# Refining a minibinder against a bacterial ArsR-type helix-turn-helix protein

The binder covers a patch of the target made of helices, neighboring strands and the loop between those strands. The target is a bacterial HTH arsR-type domain-containing protein, and this surface mixes small polar side chains, arginines and aromatic rings. The binder is a 64-residue miniprotein with three helices.

Target sequence: MIPNEKLLESLSRLFGLLRDTNRLKILFAIGKDKKSVSEIMNETSLPQTLVSFHLRPLRESGILTTERKGAFIYYSLSEPNLIDLLLSLCGVSPRDSIKEKVTFVCPPMPFMRRWMKGGD

Starting binder: DEEFEKEVLGNALYDYLDEGKSKEEVFDEYEEILREEGVSDERIEVLLEELASAIEAIEELINQ

Predicted structure:
């Protein structure tokens, strides 16, 4: 059965937010933990401006929540199970040539399928 | 030390971008935090330049 239109629009908005490769890197770097900006930078190898730029829409949308502890702001997923869903999607990604591996983002699946590269 | 400076810069960017503080407020608070932690005046000036550059870069990304 087809979900109602409000659910479809919400899901569409979620995928729009997630289709950026750098945002996906950040989400997987946080995982089910709490991570500060420097921890996210270290795990993603992204510069601070790009990390801060992408963290904002993720927090505004409610995908991430924040906790301030002194000089640190810690980011965590509002719904940690999102990581499990994203990992499951890696198994059904569009077929791709197997060349450059994203070793810290996606676990091996029985069928390595092409997944969205660059997300545009 | 260097990770601390990155965290304080991240906090400044968060305050500007997410909480809507003015640039003036953010620069003043960022400088004060660094002084309280014993960061030298020379290093503070470098870090304030980095904050200014980061804000400009992010604003360009937003406005594209």
């Amino acid at each position: 059965m087809i979900p109602n239109e409000k659910l479809l629009e919400s899901l569409s908005r979620l995928f729009g937010l997630l289709r950026d490769t750098n945002r996906l890197k950040i989400l997987f770097a946080i995982g089910k933990d709490k991570k500060s900006v420097s921890e996210i930078m270290n795990e993603t190898s992204l510069p601070q401006t790009l990390v801060s730029f992408h963290l904002r829409p993720l927090r505004e949308s409610g995908i991430l929540t924040t906790e301030r502890k002194g000089a640190f702001i810690y980011y965590s997923l509002s719904e940690p199970n999102l990581i499990d869903l994203l990992l499951s999607l890696c198994g059904v990604s569009p077929r791709d040539s197997i060349k450059e591996k994203v070793t810290f983002v996606c676990p091996p699946m029985p069928f390595m399928r092409r997944w969205m590269k660059g997300g545009d | 030390d260097e990770e601390f400076e990155k965290e304080v810069l991240g906090n400044a960017l968060y305050d500007y971008l997410d909480e809507g503080k003015s640039k003036e407020e953010v620069f003043d608070e960022y400088e004060e935090i660094l002084r309280e932690e014993g960061v030298s005046d020379e290093r503070i000036e470098v870090l304030l330049e980095e904050l200014a550059s980061a804000i400009e870069a992010i604003e360009e990304l937003i406005n594209q």

All structures and binding effects described here are computed, and none is measured. Each candidate is made from, and compared with, the working design, meaning the best design so far. Changes always refer to binder residues.

## 1. Y14N

Y14, in helix 1, lies against the target's R59, T66 and I73 and hydrogen bonds to T66. Replacing it with asparagine is computed to be unfavorable, so tyrosine stays. The candidate cannot be placed reliably on the target. A short amide probably can neither cover the same surface as the ring nor reach T66.

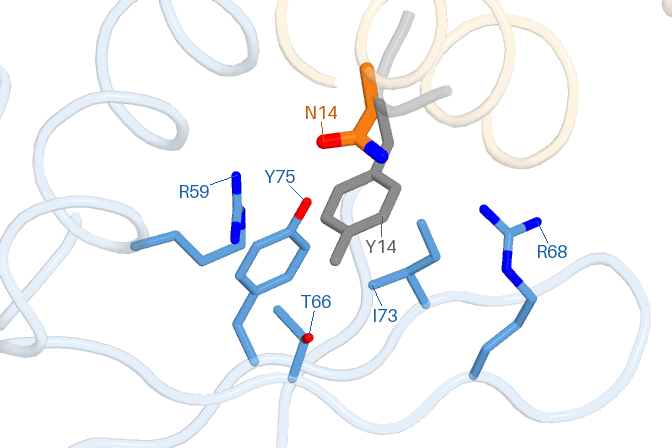
Y14N beside target R59, T66 and I73, with the old side chain in gray, the new one in orange and target residues in blue. In every panel, a dashed line is a polar contact in that particular model; the text counts only contacts that most of the models share.

## 2. D15Y

The adjacent D15 forms a salt bridge with the target's R68. With tyrosine here, the candidate underperforms in silico and is dropped. Its bound arrangement is uncertain, but losing the charge that complements the arginine, or adding bulk beside it, could explain the result.

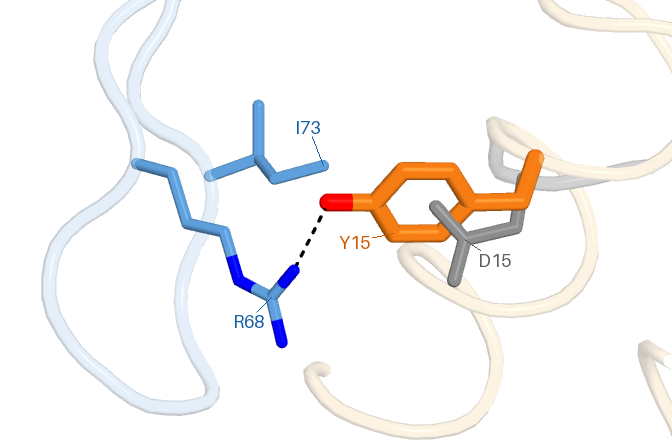
D15Y with target R68 and I73.

## 3. K6F/E7A/L9F

In helix 1, K6 touches target S38 and M41 and has a backbone hydrogen bond with Q48, which L9 also contacts. E7 rests against target F72 and hydrogen bonds to the S36 and S38 side chains and the V37 and S38 backbone. The combination is predicted to be damaging and is not kept. No dependable complex emerges. Alanine cannot make the glutamate's hydrogen bonds, though either phenylalanine may share the blame.

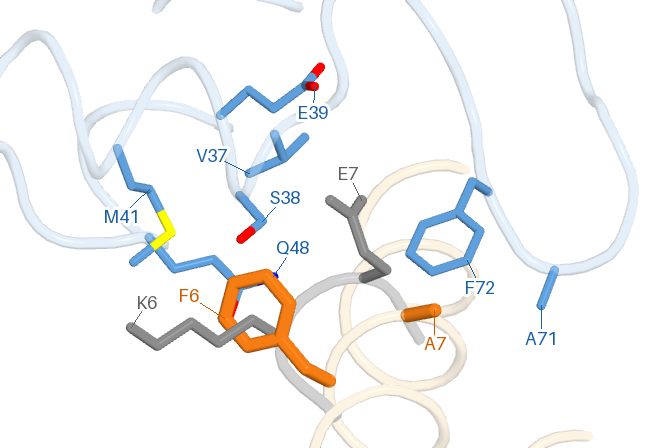
E7A and K6F among target V37, S38, M41, Q48 and F72.

## 4. L17F/D18N/I62Q

L17 has a backbone hydrogen bond with target R56, D18 forms a salt bridge with target R59, and I62, in helix 3, touches target F53. The changes are predicted to be tolerated, without gain, and the working design stands. F17 keeps the bond and leans against R56, while Q62 still meets F53. The salt bridge disappears, as does the contact between binder Y14 and R59, so gains and losses may cancel.

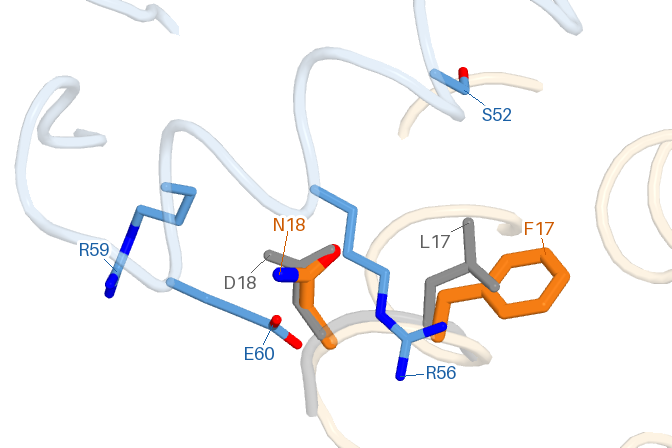
D18N and L17F near target S52, R56, R59 and E60.

## 5. A54Q

A54, in helix 3, only grazes the target's T49. Glutamine comes out level in the prediction and is not adopted. The longer side chain reaches target Q48, but the contact may be too modest to repay the cost of ordering a flexible group.

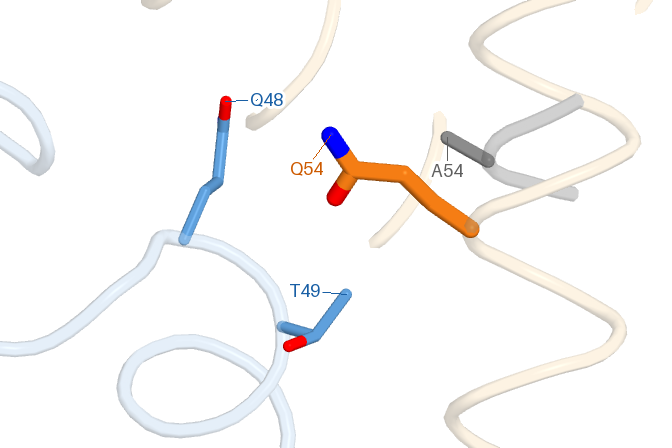
A54Q next to target Q48 and T49.

## 6. E3T/E7M/A54Y

E3 hydrogen bonds to the target's N42, E7 bonds to its S36–S38 segment, and A54 brushes its T49. This candidate comes out behind in the prediction and is discarded. Its placement is too uncertain to read contacts from. Methionine's inability to replace a carboxylate's hydrogen bonds is a plausible cause, although that change is not isolated.

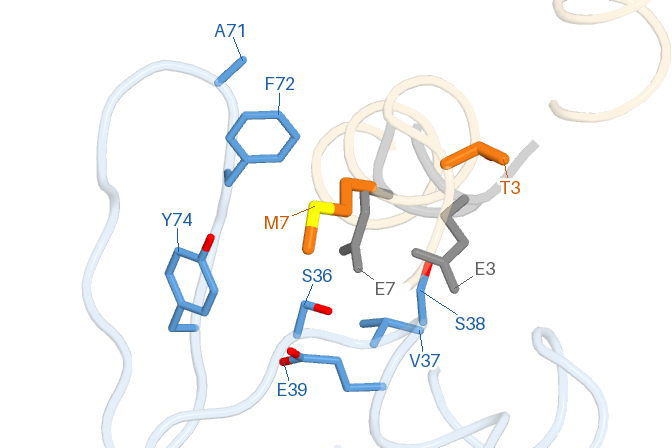
E7M and E3T with target S36, V37, S38 and F72.

## 7. I33W

I33, in helix 2, makes no lasting contact with the target. Tryptophan is computed to be favorable and enters the working design. Its ring lies over the target's G70 and A71, and binder N11 gains hydrogen bonds to R68 and the G70 backbone. A broad, flat indole probably suits this loop because such small residues leave the backbone accessible.

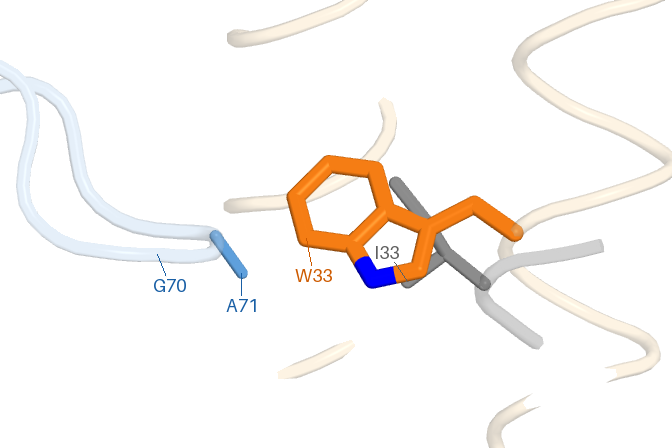
I33W beside target G70 and A71.

## 8. N11G

N11, in helix 1, now hydrogen bonds to target R68 and the backbone of G70 and A71, and touches A71 and I73. The glycine candidate outperforms the working design in silico by a wide margin and replaces it.

G11 makes only glancing contact with R68, A71 and I73, while binder F4 gains contact with target F72. Removing the side chain may let the helix settle better against the loop. Hydrogen bonds at an interface replace bonds to water, so even a well-connected polar residue can cost more than it contributes.

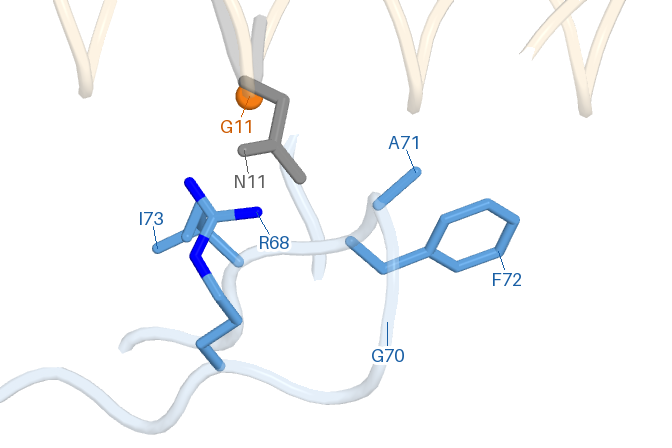
N11G with target R68, G70, A71, F72 and I73.

## 9. F4L/E7M/I58L

F4 touches the target's F72, E7 bonds to its S36–S38 segment, and I58, in helix 3, contacts its T49. The set is predicted to be strongly damaging and is rejected.

L4 still meets F72, L58 touches target T49 and F53, and M7 lies against S36, F72 and Y74 without hydrogen bonding. Some packing appears elsewhere, but binder K6 loses target M41 and binder W33 loses G70. The new nonpolar contacts probably cannot make up for the polar network at position 7.

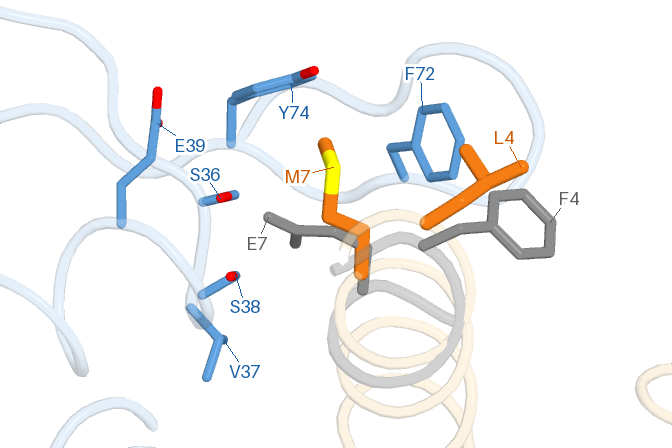
E7M and F4L among target S36, S38, F72 and Y74.

## 10. L9Q/W33Y/I58S

L9 rests against target Q48, W33 against G70 and A71, and I58 against T49. The candidate comes out far behind in the prediction, leaving the working design as it is. No trustworthy binding mode is found. Every change makes a packing residue smaller or more polar, which may erode several parts of the interface at once.

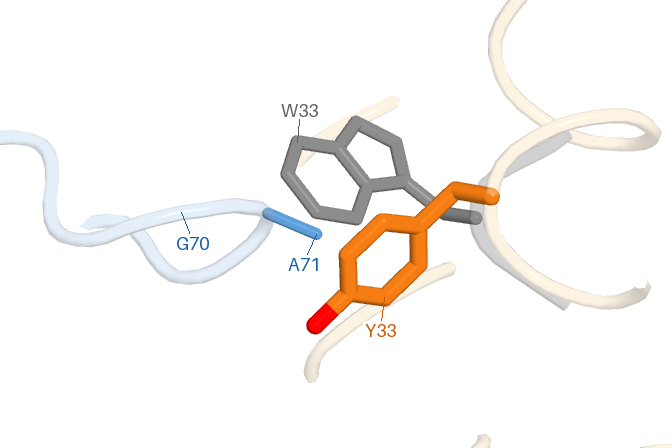
W33Y near target G70 and A71.

## 11. L17V

L17 lies against the target's R56 and shares a backbone hydrogen bond with it. Valine is computed to be highly unfavorable, so leucine remains. V17 still touches R56, but the hydrogen bond is gone. Valine branches close to the backbone and suits helices less well, so it may disturb the geometry at this end of helix 1.

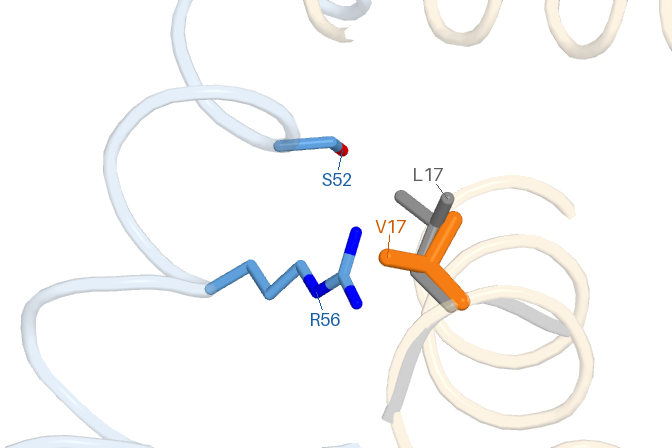
L17V with target S52 and R56.

## 12. E3N

In the current working design, E3 only skims the target's S38 and N42. Asparagine underperforms in silico and is not retained. N3 has just a faint contact with S38, and so small a difference in contacts does not explain the result.

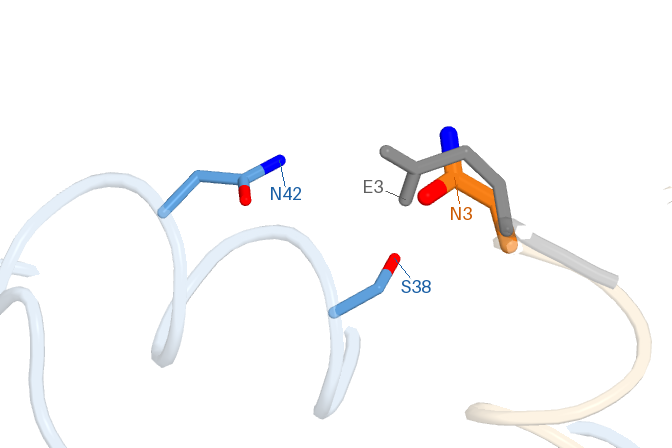
E3N beside target S38 and N42.

## 13. I58R

I58 sits against the target's T49. Arginine here is predicted to be severely damaging, and the change is dropped. The complex cannot be modelled with confidence. A long, charged side chain probably fits poorly where helix 3 presents a nonpolar face to target T49 and F53.

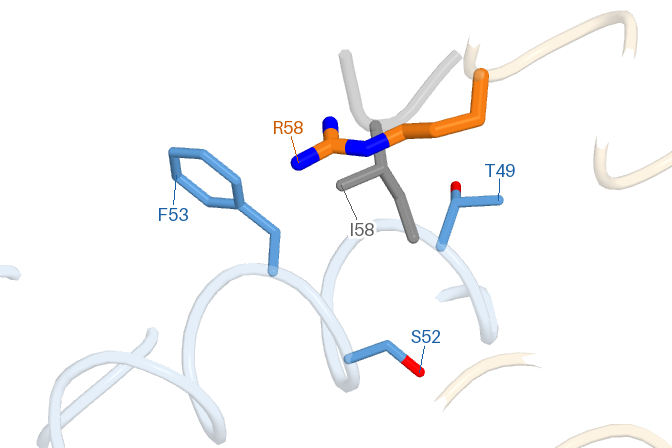
I58R near target T49, S52 and F53.

## 14. E3N/E7D/I58L

E3 is loosely associated with target S38 and N42, E7 hydrogen bonds to the S36–S38 segment, and I58 touches T49. Together the changes are predicted to be advantageous, and all three are carried forward.

D7 preserves the glutamate's hydrogen bonds, while N3 now rests against S38 and bonds to N42. L58 meets target F53 in place of T49, and binder V8 gains target F72. The shorter carboxylate side chain may draw helix 1 close enough for N3 to engage. No single change can be credited, but E3N fared poorly alone, which suggests that its effect depends on its companions.

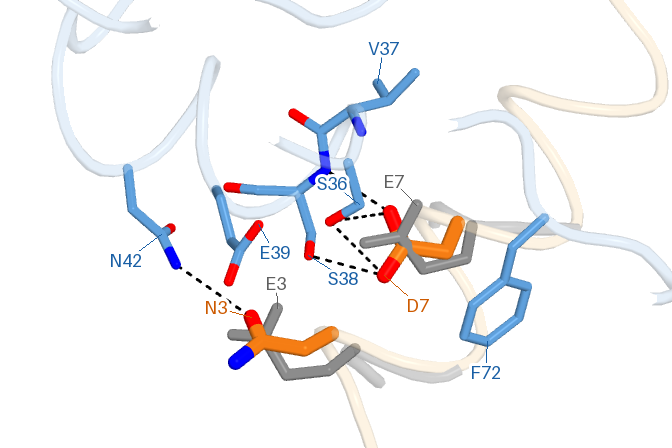
E7D and E3N among target S36, V37, S38, N42 and F72.

## 15. F4Y/D7E/D18N

F4 contacts the target's F72, D7 bonds to its S36–S38 segment, and D18 pairs with its R59. This combination is computed to be unfavorable and is set aside. Y4 and E7 keep their predecessors' contacts, but N18 offers R59 a neutral hydrogen bond instead of a salt bridge. Binder N3 loses S38 and N42, and binder V8 loses F72. This fits the idea that aspartate seats the helix more closely, though the lost charge may also matter.

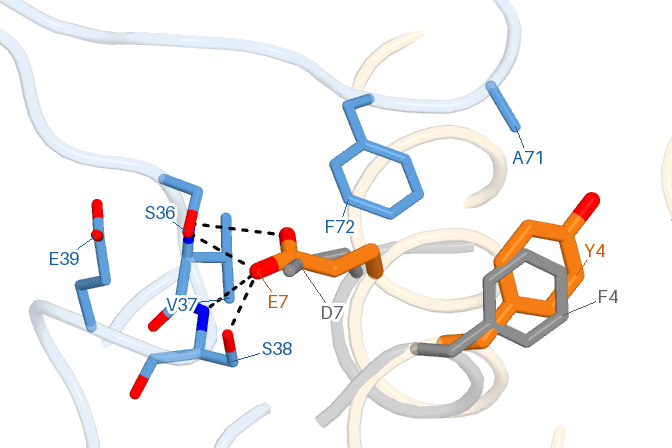
D7E and F4Y with target S36, V37, S38 and F72.

## 16. E19P/A54D/L61A

E19, in helix 1, lightly brushes target R68, and A54 does the same with T49. L61, in helix 3, nestles against target L50 and F53. The candidate underperforms heavily in silico and is not kept.

P19 has no stable contact, D54 touches T49, and A61 retains only F53. Binder N3, D18 and A57 also lose interactions. Proline may distort helix 1, and alanine covers less hydrophobic surface than leucine, but these effects cannot be separated here.

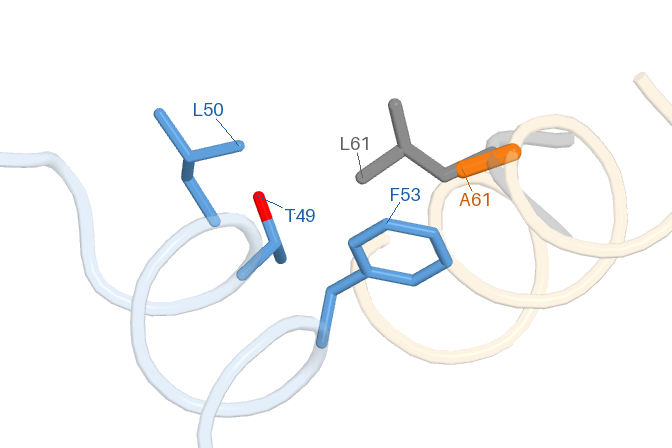
L61A beside target T49, L50 and F53.

## 17. L9M/E37A/A54N

L9 touches the target's Q48, A54 grazes its T49, and E37, in helix 2, has no persistent partner on the target. The candidate comes out ahead in the prediction and becomes the working design. M9 keeps the Q48 contact, N54 sits more fully against T49, and A37 stays out of the interface. A better fit around Q48 and T49 is a reasonable inference, although an indirect effect of E37A is possible.

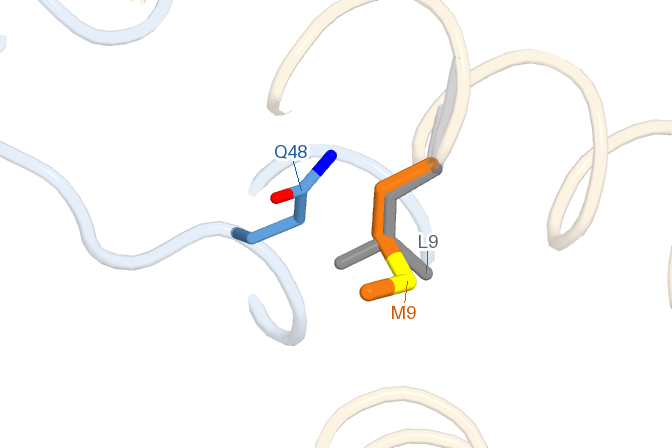
L9M next to target Q48.

## 18. E29D/I44V/I62L

E29 in helix 2 and I44 in helix 3 make no regular contact with the target, while I62 touches its F53. The changes are computed to be neutral and are not taken up. D29 and V44 remain uninvolved, and L62 still meets F53, as might be expected when the chemistry changes so little.

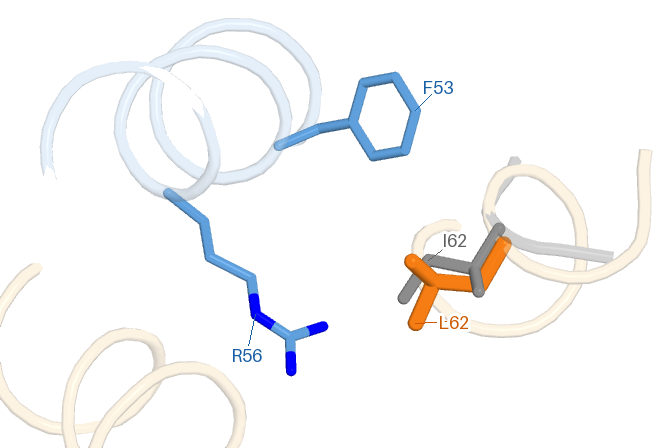
I62L with target F53 and R56.

## 19. A57E

A57, in helix 3, lies against the target's T49. Glutamate is predicted to be tolerated but no better, so alanine stays. E57 keeps the contact and adds a hydrogen bond to T49, whose benefit may be offset by stripping water from the carboxylate.

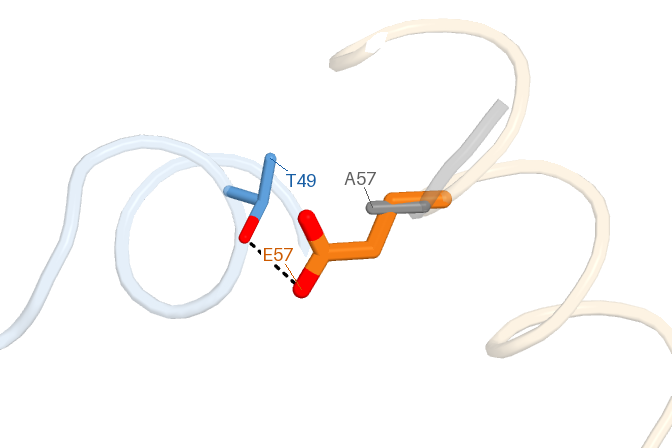
A57E beside target T49.

## The final design

The best design overall is candidate 17, which carries E3N/E7D/L9M/N11G/I33W/E37A/A54N/I58L relative to the start. It far outperforms the starting binder in silico, and its interface is predicted with confidence.

Final binder: DENFEKDVMGGALYDYLDEGKSKEEVFDEYEEWLREAGVSDERIEVLLEELASNIEALEELINQ

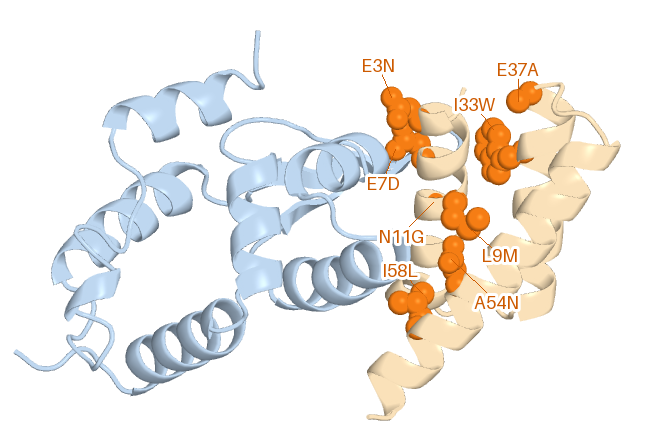
The whole final complex, with the target in pale blue, the binder in pale orange and side chains that differ from the start as orange spheres.

## What this target wants from a binder

The predictions favor an interface carried mainly by helix 1. Binder position 7 is best served by a carboxylate that accepts hydrogen bonds from the target's S36–S38 segment, preferably aspartate in combination with N3 and L58. Binder F4 and V8 supply nonpolar contact with target F72. Opposite the target's G70–A71 loop, glycine is strongly preferred to asparagine at position 11, and tryptophan is preferred to isoleucine at position 33 of helix 2.

Further along helix 1, the predictions favor keeping Y14 against target R59, T66 and I73, the acidic D15 opposite R68, and leucine at 17 beside S52 and R56. Binder D18 pairs with R59, though its contribution is never isolated. On helix 3, the best design presents nonpolar L58 and L61 to target F53, while positions 54, 57 and 62 can accept polar side chains.

The changes predicted to do harm on their own include a short amide at 14, an aromatic ring in place of the acid at 15, valine at 17 and arginine at 58. Evidence from combined changes also argues against nonpolar residues at 7, proline at 19, and shrinking the side chains at 33, 58 or 61.